# Mutating an antibody Fv against VapC45

The target was VapC45, a putative ribonuclease from Mycobacterium tuberculosis. Its binding site combined a proline-containing loop near the C-terminus with neighbouring strands and parts of several helices.

Target sequence: MQPDRNLLADLDHIFVDRSLGAVQVPQLLRDAGFRLTTMREHYGETQAQSVSDHKWIAMTAECGWIGFHKDANIRRNAVERRTVLDTGARLFCVPRADILAEQVAARYIASLAAIARAARFPGPFIYTVHPSKIVRVL

Starting antibody Fv: VH: EVQLVESGAEVKKPGSSVKVSCKASGYTFKKYVMHWVRQAPGQGLEWMGGIDPKRGITYYAQKFQGRVTITADESTSTAYMELSSLRSEDTAVYYCARAKKKPAWVLGVWGQGTTVTVSS VL: QSALTQPASVSGSLGQSVTISCTGTSSDLKNLFLVSWYQQHPGKAPNLMIYETTRISGVSNRFSGSKSGNTASLTISGLQAEDEADYYCSSTDSDFNLVFGGGTKLTVL

Folding the sequences together gives this model.
């Protein structure tokens, strides 16, 4: 299914956390037309290995970006949830650790309309990204 | 310090429109979302919508969709709320309220309120 | 009425504690997100007291907030005469509407 070009053009810039992998998921999303920056692209190779969750989450809020990441325990991740509340960040989380890059990218692509609609609102929020829907969890 | 000063009280006929202004001072206007909340006599608070001046995005409560228009003028640091097709149940105090920067859904600074009376 | 239910009134004596509840009554409010509490004295605009469980700067530590599932609570301990006011909770729903509770009138006896 070809992603809607108008939705992609209006969607805020995306930061892709290293939890989604450095290469395959970012490339699949770019091939689908998503505008994004990876951890390594933003911070450089050396710093990217040590950037804390607090730091990149705060950066996305300051830049007006949305964040894509993966966390199987997102509902119980008190530190990240606190950080999002404090920074006003807007995150879209795949709540699985054990799926293929193609499945991860497909989730984001399938939910483009819902993600774009949510991204019109100011943060803070976290949505989990499922195969055919998103669910607010913060 | 931070102030929100609303326009004066209004008396309107049913079917007409009202436009309330909210002049902001003491902060950088475009950095904060501005919300509108009304309160009918003896009733509770009711969110109407808001505007993010930096992004140029407006938000409307479903109840008011199609009747309310929220705008902002950055050059005068003024937000506006216009409510059309007025009915007697629209008689209320209308507040502008500036959100905190984090989070933008928490209303930290309030205007003094504008009384709008709709009567025949 | 509001999809956030508060008791219409509560009362307590000077020095006592009271708790005001705020409960989501719709599927859009089965989890309360970004809960806030406002105090409103007669003839005045509302005043923000608490966001989630954090007191706003200058708010007495007699005020505390808690949240579990579809219910939030405001507890006021050591009641004083100036605590007599209307209290409103707010939350965002699943469509990002900001929803206020119906309000609670606190009477200090």
């Amino acid at each position: 299914m070809q992603p809607d070009r108008n939705l992609l053009a209006d969607l805020d810039h995306i930061f892709v956390d290293r939890s989604l992998g450095a290469v395959q998921v970012p490339q699949l999303l770019r091939d689908a037309g998503f505008r994004l920056t990876t951890m390594r692209e933003h911070y450089g190779e050396t710093q990217a290995q040590s950037v804390s969750d607090h730091k990149w989450i705060a950066m996305t809020a300051e830049c007006g970006w949305i964040g894509f990441h993966k966390d199987a325990n997102i509902r119980r991740n008190a530190v990240e949830r606190r950080t999002v509340l404090d920074t006003g960040a807007r995150l879209f989380c795949v709540p699985r650790a054990d799926i293929l890059a193609e499945q991860v990218a497909a989730r984001y692509i399938a939910s483009l309309a819902a993600i774009a609609r949510a991204a019109r609102f100011p943060g803070p929020f976290i949505y989990t990204v499922h195969p055919s829907k998103i669910v607010r969890v913060l | 310090e931070v102030q929100l000063v609303e326009s004066g009280a209004e008396v309107k006929k049913p079917g007409s429109s009202v436009k309330v202004s909210c002049k902001a001072s003491g902060y950088t206007f475009k950095k904060y979302v501005m919300h509108w909340v009304r309160q009918a006599p003896g009733q509770g608070l009711e969110w109407m919508g808001g505007i993010d001046p930096k992004r140029g995005i407006t938000y409307y409560a479903q109840k008011f969709q199609g009747r309310v228009t929220i705008t902002a003028d950055e050059s005068t640091s003024t937000a506006y709320m216009e409510l059309s097709s007025l009915r007697s149940e629209d008689t209320a105090v209308y507040y502008c309220a500036r959100a905190k920067k984090k989070p933008a859904w928490v209303l930290g600074v309030w205007g003094q309120g504008t009384t709008v009376t709709v009567s025949s | 009425q509001s999809a956030l239910t508060q008791p219409a009134s509560v009362s307590g004596s000077l020095g006592q504690s009271v708790t005001i509840s705020c409960t989501g009554t719709s599927s859009d409010l089965k989890n309360l997100f970004l809960v806030s509490w406002y105090q409103q004295h007669p003839g005045k605009a509302p005043n923000l007291m608490i966001y989630e469980t954090t007191r706003i700067s200058g708010v007495s530590n007699r005020f505390s907030g808690s949240k579990s599932g579809n219910t939030a609570s405001l507890t006021i301990s050591g009641l004083q005469a100036e605590d007599e006011a209307d209290y409103y909770c707010s939350s965002t729903d699943s469509d990002f509407n900001l929803v206020f509770g119906g309000g609670t009138k606190l009477t200090v006896l």

All structures and binding outcomes here were predicted by computer, and none was measured. Numbering runs sequentially along each chain and follows no antibody scheme. Antibody residues are marked heavy or light, and all others are the target's. The parent means the best design going into a round.

## Round 1: light L34→T/F96→M

By the model's reckoning, the light L34→T/F96→M variant was a weaker binder than the parent, which stayed. Threonine still lay against target P124. Light F96 had nestled against F121, F125, Y127 and R136, whereas methionine missed Y127. A ring may have suited that aromatic patch better, though either mutation could have been responsible.

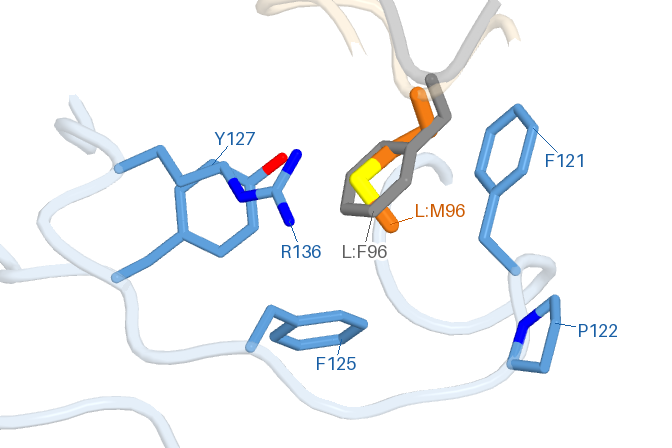
Light F96→M near target F121, F125, Y127 and R136, with the old side chain gray, the new one orange and target residues blue. In every panel, a dashed line is a polar contact in that particular model; only those that persist from model to model count as bonds in the text.

## Round 2: heavy I57→Q/Y59→Q and light F96→W

With heavy I57→Q/Y59→Q and light F96→W, the antibody was predicted to bind about equally well, and the parent was kept. The glutamines gave up most of their predecessors' contact with target R120, F121 and P122, and heavy R55 lost its salt bridge to D12. Tryptophan preserved the aromatic packing and added a hydrogen bond to Y127, perhaps offsetting those losses.

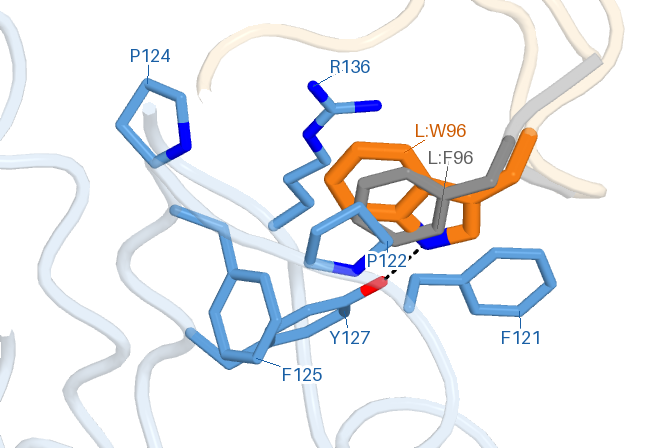
Light F96→W beside target F121, F125, Y127 and R136.

## Round 3: heavy W105→L and light F33→W/T92→Q

Heavy W105→L with light F33→W/T92→Q was expected to improve binding slightly, and this became the parent. Light W33 still covered target R136, V137 and L138, and light Q92 maintained a hydrogen bond to R136. Heavy L105, however, lost tryptophan's hold on F121 and P122. Light Y51 gained a hydrogen bond to the L85 backbone, but the contacts did not clearly explain the improvement.

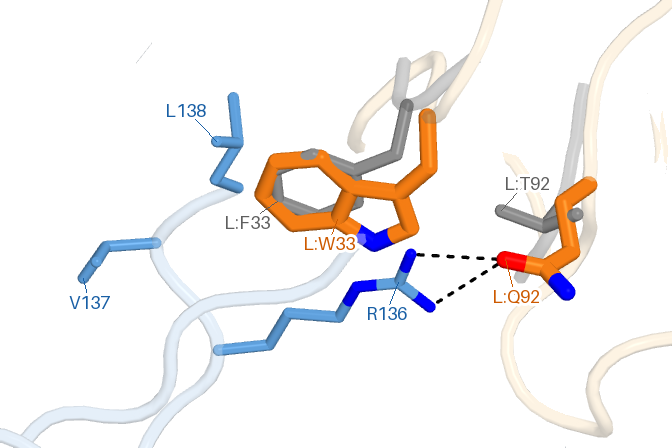
Light F33→W/T92→Q with target R136, V137 and L138.

## Round 4: heavy K102→H/P103→H and light W33→F

The predicted outcome of heavy K102→H/P103→H with light W33→F was a slight loss of binding, so the parent stayed. The histidines hydrogen-bonded to the backbone at target T87 and L85, and phenylalanine packed where tryptophan had. Salt bridges from heavy K102 to E62 and heavy R55 to D12 disappeared, possibly outweighing the new bonds.

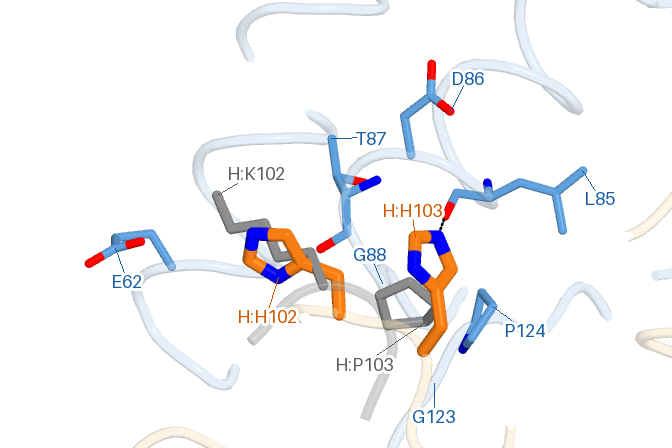
Heavy K102→H/P103→H near target E62, L85, T87 and P124.

## Round 5: heavy I57→F and light W33→N

The heavy I57→F and light W33→N variant was modelled as a far weaker binder and was discarded. It could not be placed reliably on the target, so its contacts were unknown. Small, polar asparagine may have been a poor substitute for a ring over target R136, V137 and L138, although added bulk near R120 could also have hurt.

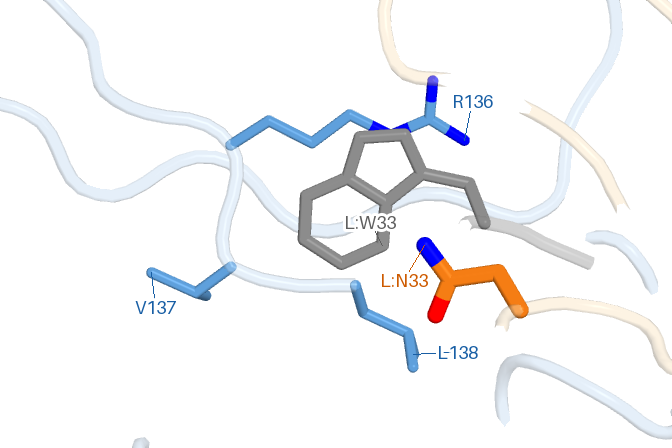
Light W33→N with target R136, V137 and L138.

## Round 6: light W33→K/E52→M

With light W33→K/E52→M, the antibody was predicted to bind far worse, and the parent stood. Again, no dependable binding geometry emerged. Lysine would have brought positive charge toward target R136 while removing an aromatic surface. Light E52 had rested against L85, and the effect of replacing it could not be separated.

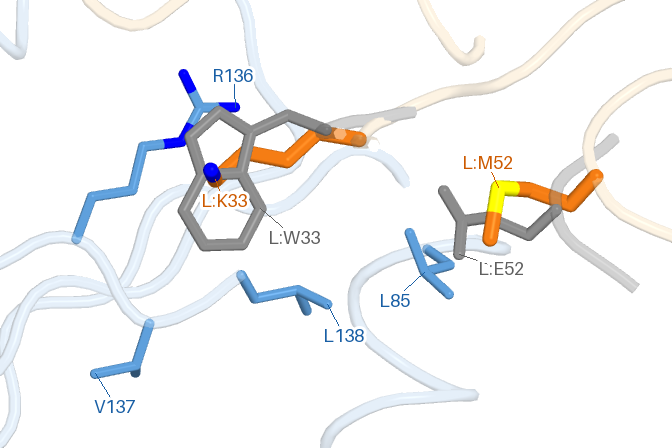
Light W33→K/E52→M with target L85, R136, V137 and L138.

## Round 7: heavy A104→G/L105→W

Heavy A104→G/L105→W was expected to improve binding, and both mutations were carried forward. The restored tryptophan lay against target F121 and P122 and hydrogen-bonded to the P122 backbone, where leucine had made no lasting contact. Glycine only grazed P122 and G123 but may have given the loop room to settle. The gain came despite heavy K102 losing its salt bridge to E62.

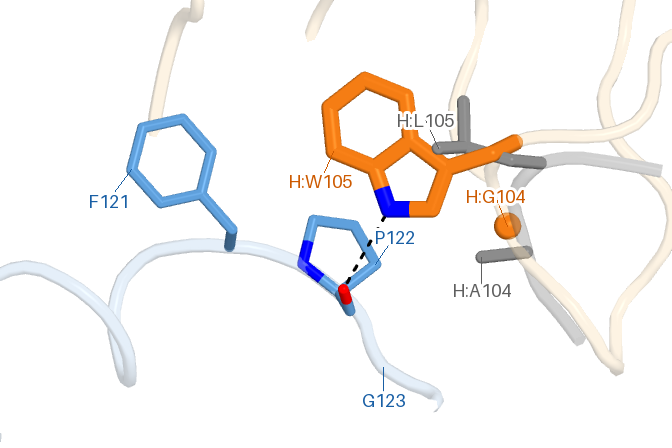
Heavy A104→G/L105→W beside target F121, P122 and G123.

## Round 8: heavy K102→Y/L107→F and light L34→N

The computed outcome of heavy K102→Y/L107→F with light L34→N was a slight gain in binding, giving a new parent. Lysine had leaned on target T87, while tyrosine also reached A61 and G88 and hydrogen-bonded to E62. That broader footprint was a plausible cause, since heavy 107 stayed off the target and light N34 touched P124 as leucine had.

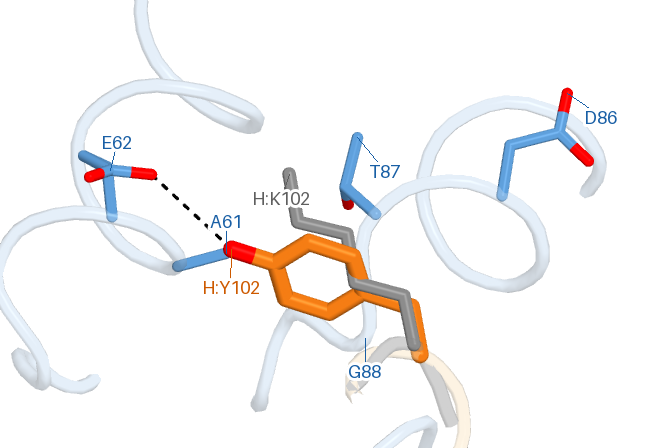
Heavy K102→Y near target A61, E62, T87 and G88.

## Round 9: heavy P103→T and light W33→F/I56→P

By the model's estimate, the heavy P103→T and light W33→F/I56→P variant was a slightly stronger binder, and it replaced the parent. Threonine and phenylalanine kept their predecessors' partners, and light 56 remained outside the interface. Nearby, heavy Y102 traded its hydrogen bond to target E62 for a backbone bond with G88, and heavy V33 met P122. Removing the rigid heavy-chain proline may have allowed this shift.

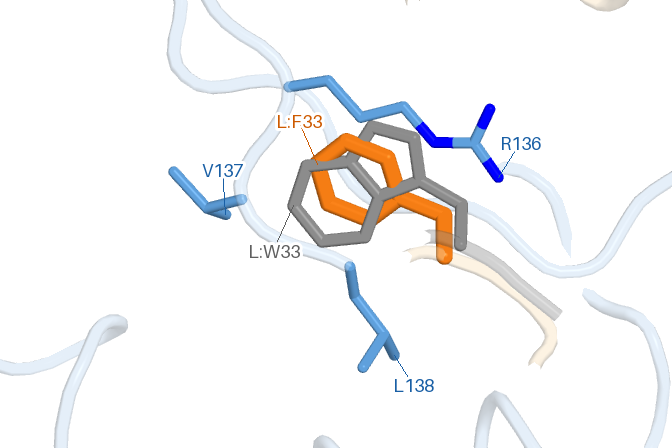
Light W33→F with target R136, V137 and L138.

## Round 10: heavy I57→V and light N34→G

With heavy I57→V and light N34→G, the antibody was predicted to bind worse, so neither was kept. Valine only brushed target R120, which isoleucine had pressed against, and glycine lost asparagine's contact with P124. Light F96 also slipped off F125. Both mutations removed side-chain atoms, probably leaving a looser fit.

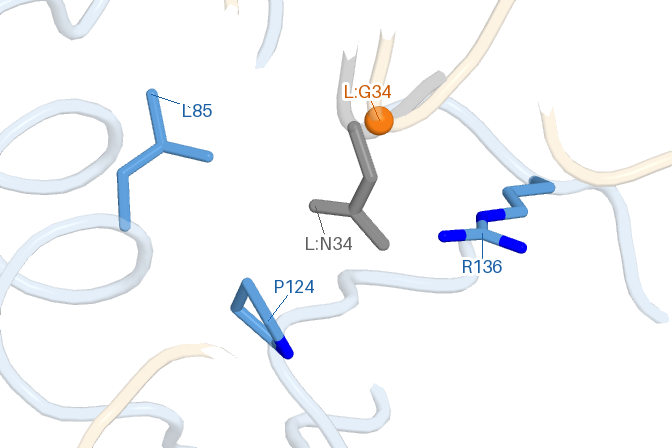
Light N34→G near target L85, P124 and R136.

## Round 11: heavy K101→G and light Q92→V

Heavy K101→G with light Q92→V was expected to improve binding, and both entered the parent. Their own contacts did not explain why: heavy 101 had no stable partner before or after, and valine surrendered a hydrogen bond to target R136. Heavy Y102 moved from D86 and T87 to A61 and E62, regaining its E62 hydrogen bond, which suggested an indirect effect through loop shape.

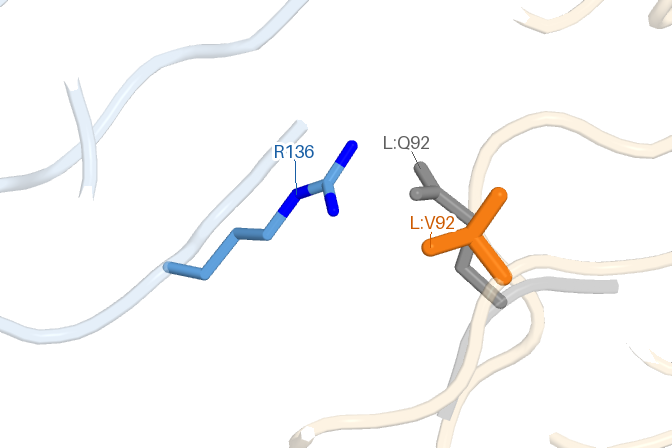
Light Q92→V beside target R136.

## Round 12: heavy I57→E and light F33→Q

The modelled outcome of heavy I57→E with light F33→Q was a slight loss of binding, leaving the parent in place. Glutamate added a salt bridge to target R120, while glutamine held R136 and L138 but lost V137. Glutamine's length may have let it partly replace the ring, or the new salt bridge may have masked a larger cost.

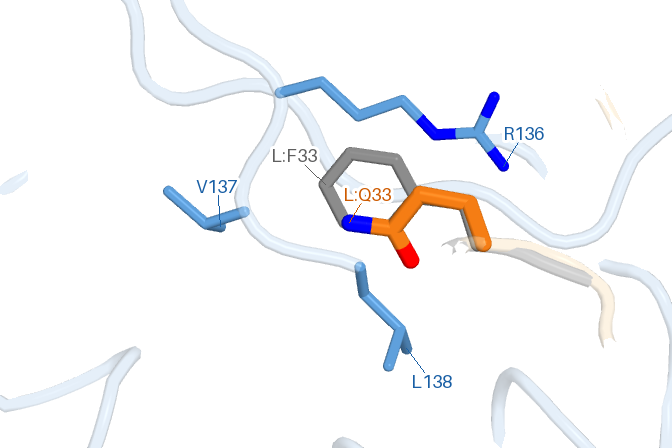
Light F33→Q with target R136, V137 and L138.

## Round 13: heavy K31→H/R55→W

The model judged the heavy K31→H/R55→W variant a weaker binder, and it was dropped. Heavy R55 had formed a salt bridge with target D12 and hydrogen bonds to the A119 and R120 backbone, despite lying near positively charged R90. Tryptophan replaced none of these. Heavy K31 had merely grazed E62, making arginine the likelier loss.

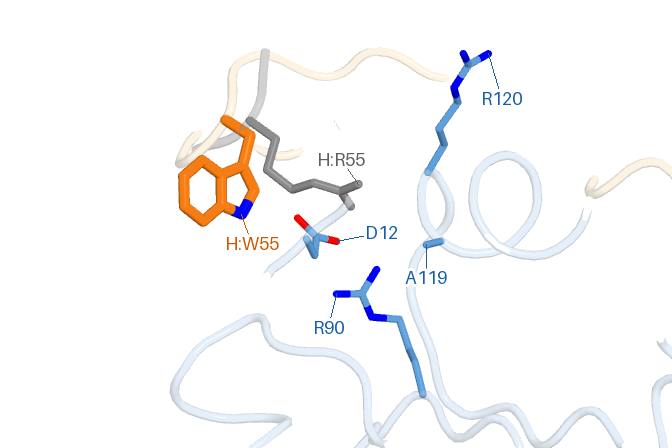
Heavy R55→W near target D12, R90, A119 and R120.

## Round 14: heavy Y102→K and light F96→P

With heavy Y102→K and light F96→P, the antibody was predicted to bind about as well as the parent, which was retained. Lysine only skimmed tyrosine's partners, target A61 and E62, and proline kept F121 but lost F125. New contacts from light Y51 to L85 and light D95 to R117 may have compensated.

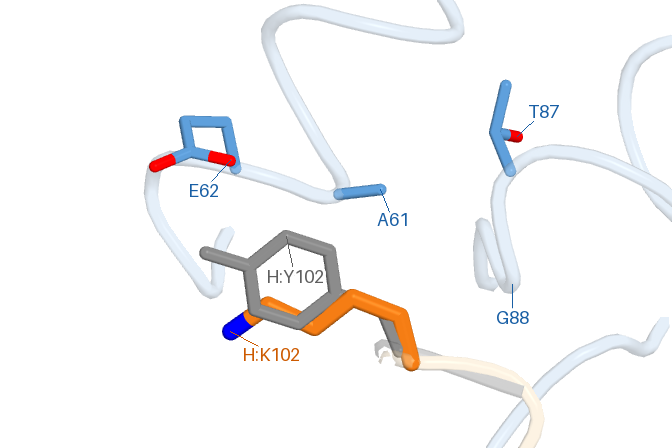
Heavy Y102→K with target A61, E62, T87 and G88.

## Round 15: heavy G104→M and light F33→E

Heavy G104→M with light F33→E was expected to weaken binding greatly, and both were discarded. The model found no trustworthy arrangement of the complex. Heavy G104 had bonded backbone to backbone with target G123, an approach that methionine might have obstructed. Glutamate, meanwhile, would have put a charge beside hydrophobic V137 and L138.

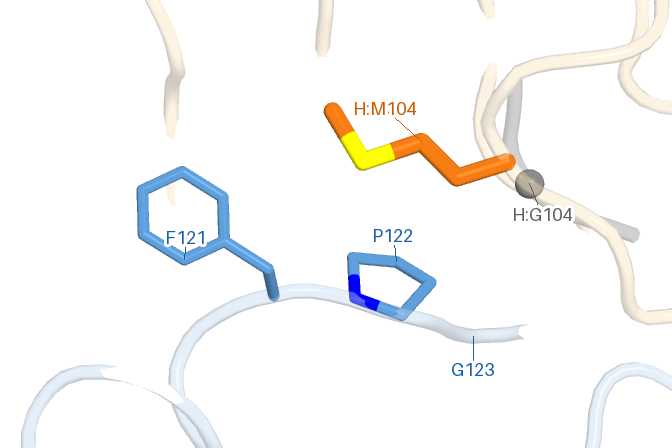
Heavy G104→M with target F121, P122 and G123.

## Round 16: heavy Y102→K/T103→P and light F96→P

The predicted outcome of heavy Y102→K/T103→P with light F96→P was a probable loss of binding, so the parent stayed. Lysine formed a salt bridge with target E62, light P96 again missed F125, and heavy 103 left P124 for D86, T87 and G88. Only heavy T103→P distinguished this variant from that of round 14, tentatively suggesting that proline's constrained backbone fitted less well.

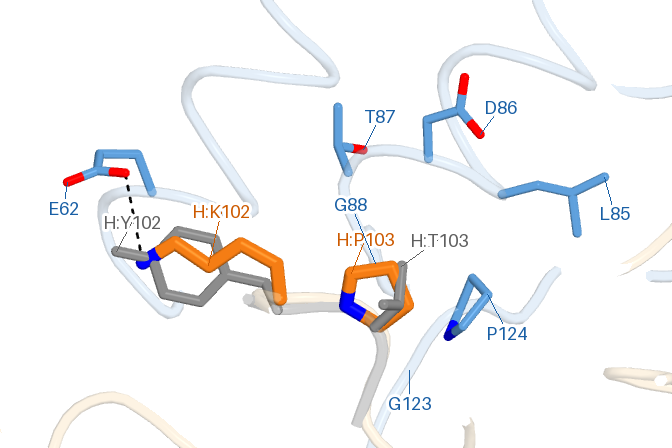
Heavy Y102→K/T103→P near target E62, D86, T87, G88 and P124.

## Round 17: heavy I57→D/Y102→V and light N34→D

By the model's reckoning, the heavy I57→D/Y102→V and light N34→D variant was a weaker binder, and it was set aside. The aspartates formed salt bridges with target R120 and R136, but packing against R120 and a hydrogen bond to the P124 backbone vanished. Valine also lost tyrosine's contacts with A61 and E62. The charge pairs apparently could not repay these losses.

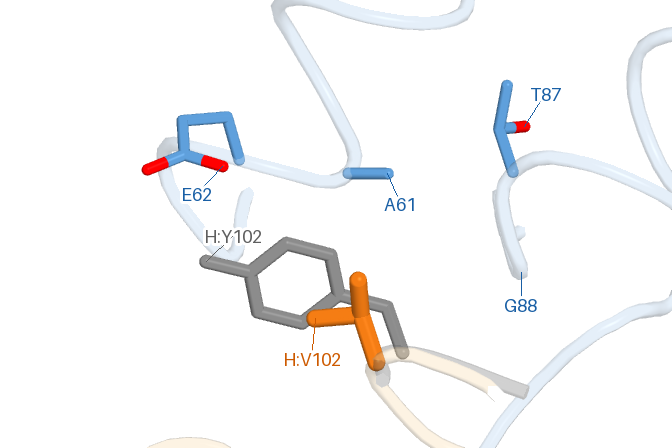
Heavy Y102→V with target A61, E62, T87 and G88.

## Round 18: heavy Y102→K and light N34→L

With heavy Y102→K and light N34→L, the antibody was predicted to bind about equally well, and the parent remained. Lysine replaced tyrosine's hydrogen bond to target E62 with a salt bridge. Leucine exchanged asparagine's hydrogen bonds to P124 and R136 for packing against P124. The two pairings seemed comparable ways to occupy the site.

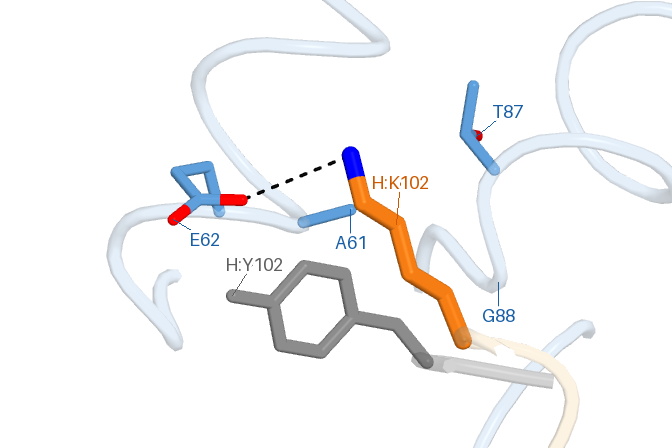
Heavy Y102→K beside target A61, E62, T87 and G88.

## Round 19: heavy Y59→W and light F33→D

Heavy Y59→W with light F33→D was expected to weaken binding greatly, and neither was adopted. Tryptophan preserved tyrosine's contacts and added packing against target R120. Aspartate formed a salt bridge with R136 but abandoned the ring's packing across R136, V137 and L138, making it the more likely cause.

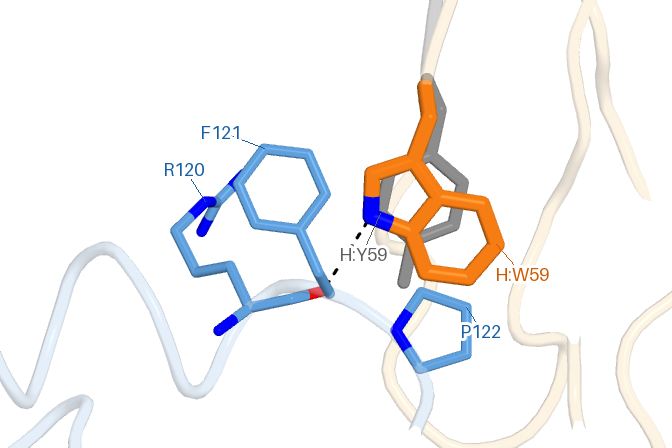
Heavy Y59→W with target R120, F121 and P122.

## The final design

The best design came from round 11 and was predicted to bind far better than the start, with a confidently modelled interface. It carried heavy K101→G/K102→Y/P103→T/A104→G/L107→F and light L34→N/I56→P/T92→V.

Final sequence: VH: EVQLVESGAEVKKPGSSVKVSCKASGYTFKKYVMHWVRQAPGQGLEWMGGIDPKRGITYYAQKFQGRVTITADESTSTAYMELSSLRSEDTAVYYCARAKGYTGWVFGVWGQGTTVTVSS VL: QSALTQPASVSGSLGQSVTISCTGTSSDLKNLFNVSWYQQHPGKAPNLMIYETTRPSGVSNRFSGSKSGNTASLTISGLQAEDEADYYCSSVDSDFNLVFGGGTKLTVL

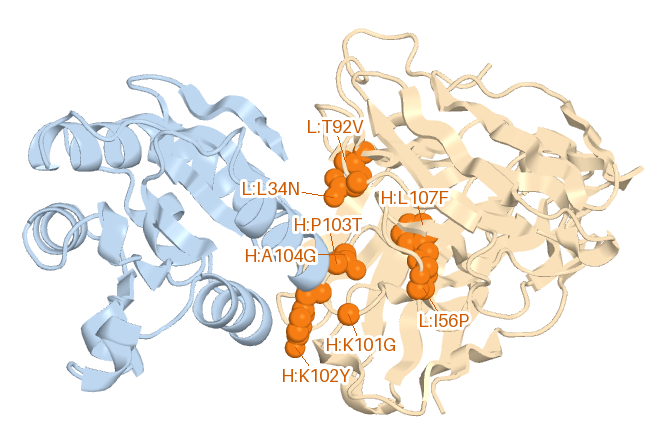
The whole final complex, with the target pale blue, the antibody pale orange and side chains that differ from the start as orange spheres.

## What VapC45 wanted from a binder

Because mutations came in groups, these preferences were inferred. The predictions favored close coverage of the target loop from F121 to P124, using aromatic side chains at heavy 59 and 105, glycine at heavy 104 and, tentatively, threonine at heavy 103. Light F96 extended that coverage to F125, although variants with tryptophan or proline there could match their parent.

Around this core, they favored arginine at heavy 55 for target D12 and the A119 and R120 backbone, and isoleucine at heavy 57 against R120. Heavy 102 accepted tyrosine or lysine facing E62, and light 34 accepted asparagine or leucine beside P124. Light 33 did best with phenylalanine or tryptophan across R136, V137 and L138.

The predictions argued against charged residues or asparagine at light 33, bulk at heavy 104, and glycine, threonine or aspartate at light 34. They also disfavored giving up close packing to gain a salt bridge with target R120 or R136.